# Tuning a minibinder against an ArsR family regulator

An arginine projects from a helix of the target, an ArsR family transcriptional regulator from Micromonospora, offering a binder both a hydrocarbon stem to lean on and a charged tip for hydrogen bonds.

Target sequence: MPDLDLAFAALGDPVRRALVTRLAHGDATVGELAEPFDLTPQAISHHVGVLRRCGLVEQRREGTRRPCRLRADQLALIGTWIDEQRRAWNDRLDALDAHLTDEKGGR

Starting minibinder, 80 residues: SISPPITFFIILILALFIKGEIEEAFRVAEKLLKLLNKVMGGKVSSEKLEKLKEKAKKDPKETMSELIEFFSEAQKEVNQ

Structure prediction before any mutation:
């Protein structure tokens, strides 16, 4: 199970979300990730480091290459957990919306 | 402020796409669009979302990238 606090913090950044969608297309080195984003390899390496620490990305040595890979299984686990919370949250949001409407109307 | 709900929905959409739950991802995307329209005075068109739904039938991976970018850009505008 990935660390949910770290994963949510990591995916709050739009660059890191874009990196995740890119890695869903296939593995890539830091250099390959950097080109489409107009970012330095150093900047991309920092973002990859954040994604690795929360368990969403892994990096392996393949000869002289170090490709990054999305841990799609870990992201899917996060999705399952969010989906379970969403159902309960919808009920609470409906109750809150009704309460706020009554208070505004009661001016 | 609606910034925390926007981030939560973007992450949920991304995760649902990765799970292969494309139809559910778009149901969540429609809810996020409604939220954005409340904040931006109805300025965010649903036409692009409808086009992306059709595209997802042919190219789900590219559609995921485009959808996440779409909502990330909209979030950036709300924060300005």
């Amino acid at each position: 199970m990935p660390d949910l606090d770290l994963a949510f913090a990591a995916l709050g950044d739009p660059v890191r979300r874009a990196l995740v969608t890119r890695l869903a297309h296939g593995d890539a080195t830091v250099g390959e990730l950097a080109e489409p984003f107009d970012l330095t390899p150093q900047a991309i390496s920092h973002h990859v480091g954040v994604l690795r620490r929360c368990g969403l990305v892994e990096q392996r040595r393949e000869g002289t290459r170090r490709p990054c890979r999305l841990r799609a299984d870990q992201l899917a686990l996060i999705g399952t957990w969010i989906d379970e919370q969403r159902r309960a949250w919808n009920d609470r949001l409906d109750a809150l919306d009704a309460h706020l409407t009554d208070e505004k109307g009661g001016r | 402020s609606i910034s925390p709900p926007i981030t939560f929905f973007i992450i949920l959409i991304l995760a649902l796409f990765i799970k292969g739950e494309i139809e559910e991802a778009f149901r969540v995307a429609e809810k996020l669009l409604k939220l954005l329209n409340k904040v931006m005075g109805g300025k965010v068109s649903s036409e692009k979302l409808e086009k992306l739904k059709e595209k997802a039938k042919k190219d789900p991976k590219e559609t995921m990238s485009e959808l996440i970018e779409f909502f990330s850009e909209a979030q950036k505008e709300v924060n300005q």

This arginine, Arg17, initially meets binder Ile10 from helix 1 and Ile68, Ser72 and Gln75 from helix 4. Binder helix 1 also runs past a nonpolar patch and reaches target Asp83 and Arg86. All structures and binding outcomes here are computed, not measured. Each trial mutates the best design so far, called the incumbent.

Trial 1. Next to the incumbent, the L14F, E62D variant is predicted to bind far worse. Binder Leu14 rests on target Val20, while binder Glu62 only grazes target His25. The variant cannot be placed reliably, so its contacts are unknown. A rigid ring may fit poorly at position 14, but the two mutations cannot be separated.

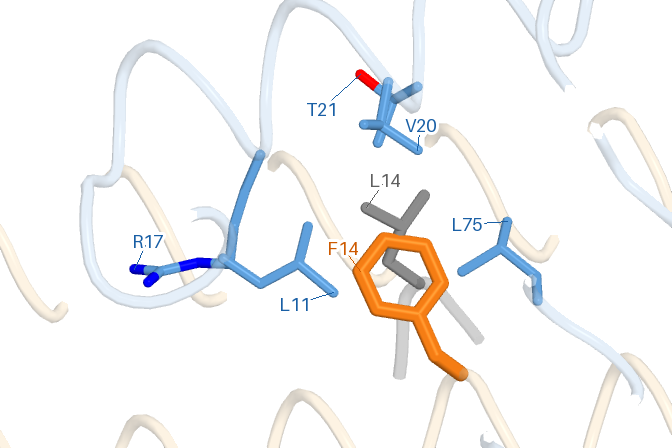
L14F near target Arg17, Val20 and Thr21, with the old side chain gray, the new one orange and target residues blue. Throughout, dashed lines are the polar contacts of just the one model drawn; only those that persist from model to model count as bonds in the text.

Trial 2. Should I18H and E62K be adopted, the target is expected to be held much more weakly. Binder Ile18 lies against target Ala72 and Leu75, a nonpolar surface that may not suit a polar imidazole. E62K also reverses a charge at the edge of the interface. No dependable complex emerges to distinguish these effects.

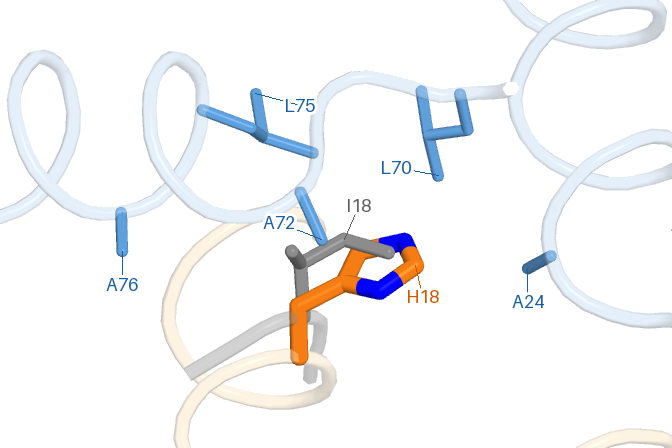
I18H beside target Leu70, Ala72 and Leu75.

Trial 3. According to the model, A15H with K61R likely diminishes binding. Binder Ala15 brushes target Leu75 and Gly79, where histidine could be too bulky. Binder Lys61 lies along target Ala24 and His25 and hydrogen-bonds to the Ala24 backbone. Whether arginine does the same is unclear, because the variant's placement is uncertain.

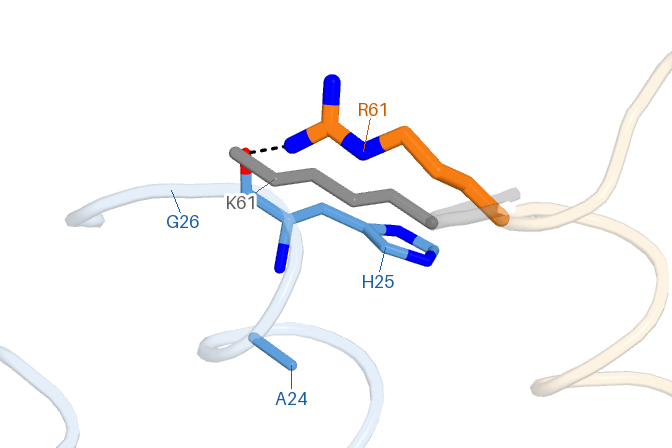
K61R beside target Ala24, His25 and Gly26.

Trial 4. Applied to this binder, L12N and E24I are predicted to be detrimental. Binder Leu12 contacts target Ile82 and Arg86, and binder Glu24 forms a salt bridge with that arginine. The new contacts are unresolved, but isoleucine cannot supply the charge, and asparagine offers less nonpolar surface than leucine.

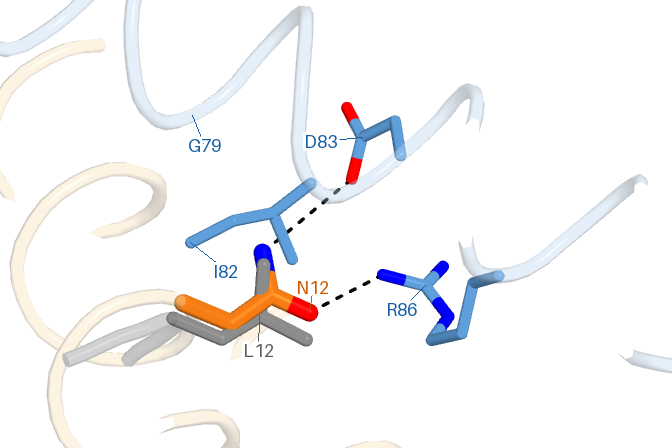
L12N near target Ile82, Asp83 and Arg86.

Trial 5. Compared with the incumbent, the A15H, S65N variant binds far worse in the prediction. Binder Ser65 lightly touches target Thr21 and His25, and the variant has no trustworthy placement. Histidine at binder position 15 has now lost with two different partners, which casts suspicion on it without isolating it.

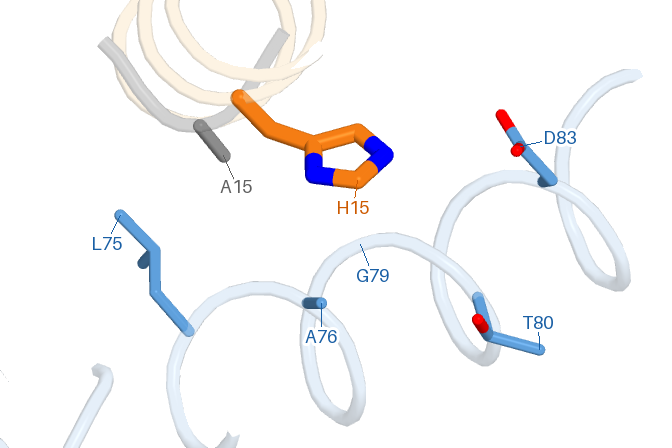
A15H near target Leu75, Ala76 and Gly79.

Trial 6. With L12R and K19P, the modelled hold on the target becomes much weaker. Binder Lys19 sits against target Ala76 and Gly79 and hydrogen-bonds to target Thr80. Proline cannot make that side-chain bond and may distort the end of helix 1, while binder Arg12 could repel target Arg86. Both ideas are inferences, since the binding arrangement is unsettled.

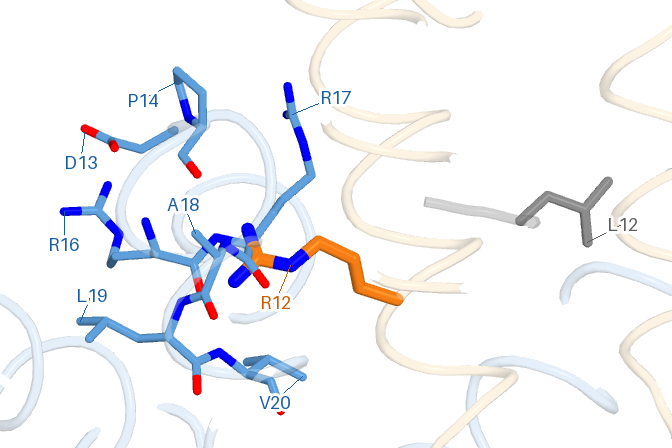
L12R, with the variant overlaid on the earlier design's pose and target residues Asp13 through Val20 drawn.

Trial 7. The model indicates that F9L with I10M likely reduces binding. Binder Phe9 has no consistent partner on the target, whereas binder Ile10 leans on target Arg17. A flexible methionine might support the arginine less well than a branched side chain, though no reliable structure confirms this.

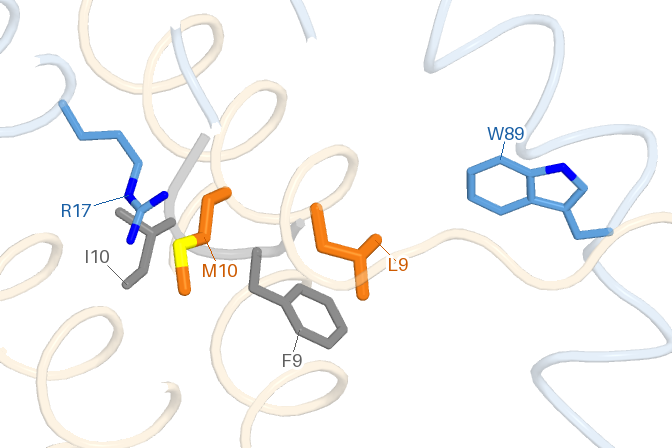
I10M and F9L with target Arg17 and Trp89.

Trial 8. Introducing A15D and K61S is predicted to harm binding. Aspartate would bring a charge close to target Leu75, and serine is probably too short to reach the target Ala24 backbone as binder Lys61 does. The variant's own contacts are uncertain. The starting design remains the incumbent.

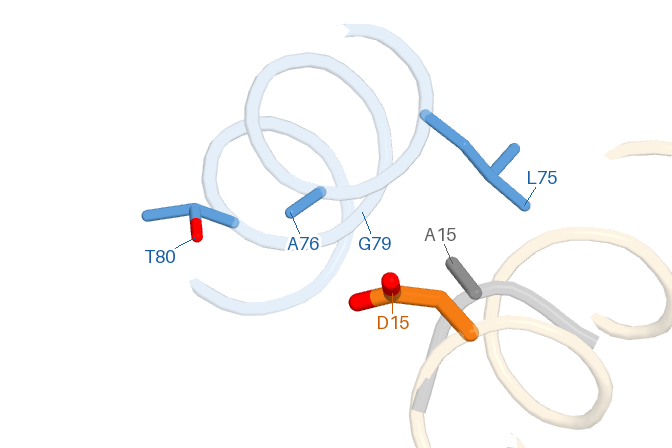
A15D near target Leu75, Gly79 and Thr80.

Trial 9. Next to the incumbent, the L12E, L14M variant is predicted to bind far better. Binder Glu12 keeps leucine's contact with target Ile82 and forms a salt bridge with target Arg86, despite lying against the like-charged Asp83. Binder Met14 retains target Val20 and also reaches Arg17. Charge pairing and a longer, pliable side chain may both contribute. Both mutations are carried forward.

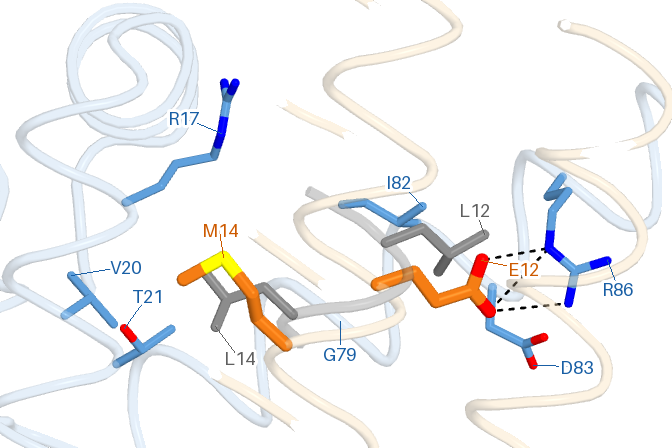
L12E and L14M with target Arg17, Val20, Ile82, Asp83 and Arg86.

Trial 10. Should E12L and S72D be adopted, the computed grip on the target will be much weaker. Restoring leucine removes the charge that pairs with target Arg86, and S72D replaces a serine that hydrogen-bonds to target Arg17. Aspartate could in principle pair with Arg17, but no credible complex appears. The result fits a useful role for binder Glu12 without proving it.

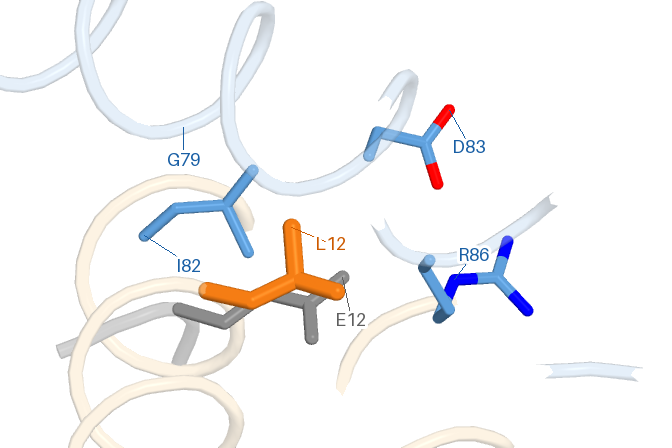
E12L near target Ile82, Asp83 and Arg86.

Trial 11. From what the model says, A15S with I18F likely diminishes binding. In the incumbent, binder Ala15 rests on target Leu75 and binder Ile18 on target Ala72. The new serine hydrogen-bonds to the backbone of target Leu75 and Gly79, and the phenylalanine spreads across target Val20, Ala24, Leu70, Ala72 and Leu75. These richer contacts do not explain the loss; burying a hydroxyl or accommodating a ring may cost more than it returns.

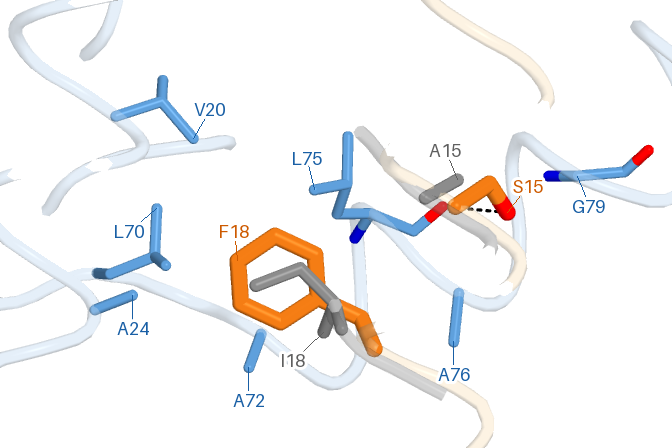
I18F and A15S with target Val20, Ala24, Leu70, Ala72, Leu75 and Gly79.

Trial 12. In this binder, F9Y and K76E are predicted to benefit binding. Binder Phe9 contacts target Arg86 in the incumbent, yet Tyr9 finds no lasting partner. Binder Glu76 just skims target Pro14, where lysine made no stable contact. The contacts explain little, although added negative charge might suit an arginine-bearing site. The variant becomes the incumbent.

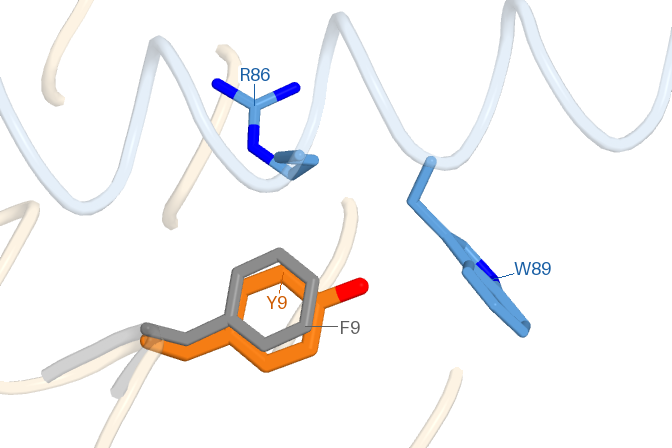
F9Y near target Arg86 and Trp89.

Trial 13. Set against the incumbent, the I10L, T63A variant is computed to bind better. Binder Leu10 leans on target Arg17 as isoleucine did, and neither residue at binder position 63 engages the target consistently. Elsewhere, binder Met14 gains contact with target Thr21, and binder Ile68 with target Arg17, suggesting that helices 1 and 4 settle more snugly. Both mutations are kept.

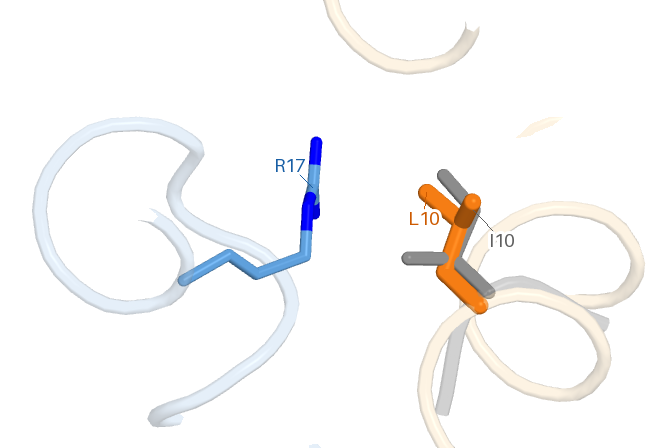
I10L beside target Arg17.

Trial 14. If F8V and S65R are adopted, the target is predicted to be held far more weakly. Binder Phe8 meets the target's own Phe8, whereas valine contacts target Ile82 instead. Binder Arg65 presses on target Thr21, which serine only brushed. Losing the aromatic pairing, adding a bulky cation, or both could be responsible.

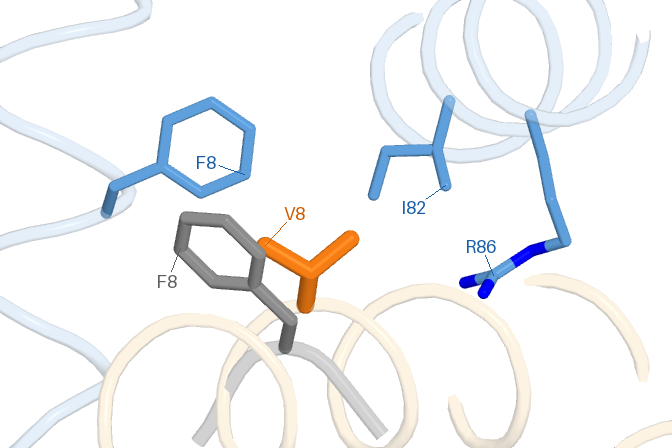
F8V near target Phe8, Ile82 and Arg86.

Trial 15. The model suggests that I18V with K61F likely leaves binding about the same. Binder Val18 keeps target Ala72 and adds Leu75. Binder Phe61 still covers target Ala24 and His25 but loses lysine's hydrogen bond, while binder Ser65 gains one to target Thr21. Gains and losses may cancel, and the incumbent stays.

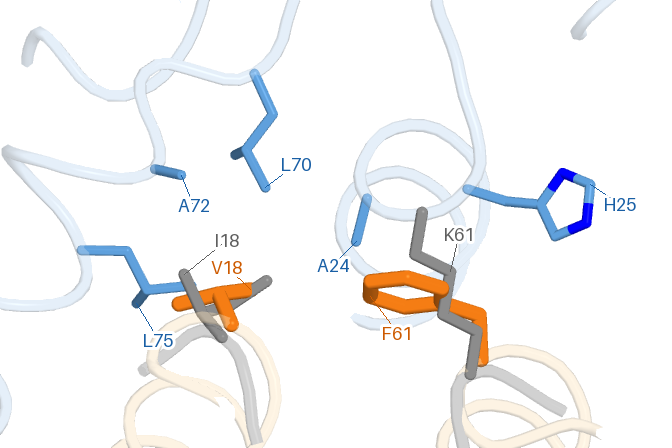
I18V and K61F with target Ala24, His25, Ala72 and Leu75.

Trial 16. Applied together, T7L and F8Y are predicted to be strongly detrimental. Binder Leu7 settles onto target Phe8, Leu11 and Gly12, which threonine only grazed, and binder Ile2 also reaches Gly12. Binder Tyr8 keeps target Phe8 and adds Ile82. However, binder Met14 loses target Val20, and binder Gln75 loses its hydrogen bond to target Arg17. Extra bulk early in helix 1 may shift the binder away from these partners.

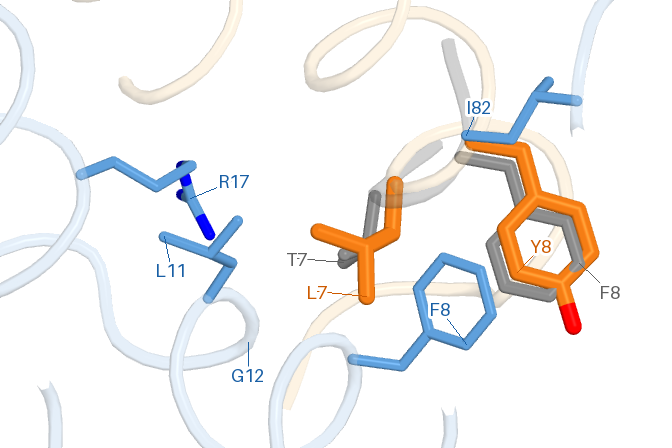
T7L and F8Y with target Phe8, Leu11, Gly12, Arg17 and Ile82.

The best design is the incumbent from trial 13. It carries F9Y, I10L, L12E, L14M, T63A and K76E, and is predicted to bind far better than the start. Its interface is modelled with confidence, and in this final complex binder Tyr9 does rest on target Arg86.

Final sequence: SISPPITFYLIEIMALFIKGEIEEAFRVAEKLLKLLNKVMGGKVSSEKLEKLKEKAKKDPKEAMSELIEFFSEAQEEVNQ

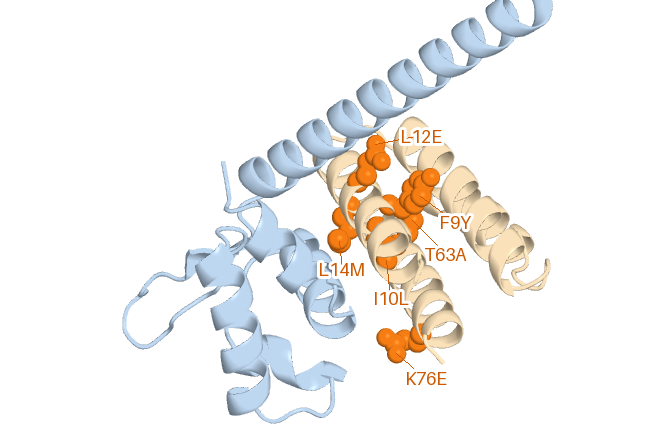
The final complex, with the target pale blue, the binder pale orange and side chains that differ from the start as orange spheres.

The predictions favor a binder that surrounds target Arg17, with nonpolar Leu10, Met14 and Ile68 packing against it and Ser72 and Gln75 providing hydrogen bonds. Binder Phe8 and Ile11 cover the target's Phe8, Leu11 and Ile82 patch, binder Met64 meets target Thr21, and a long or aromatic residue at binder position 61 covers target Ala24 and His25. Along the target's opposing helix, the favored binder residues are glutamate at 12 to pair with Arg86, a small alanine at 15 against Leu75, and a branched aliphatic residue at 18 against Ala72.

Because the mutations come in pairs, single-position advice is tentative. The predictions argue against larger or polar residues at binder position 15, rings at 14 and 18, proline at 19, and added bulk at 7 or replacement of Phe8. Extra contacts alone do not ensure a predicted gain, particularly when the grip around target Arg17 loosens in exchange.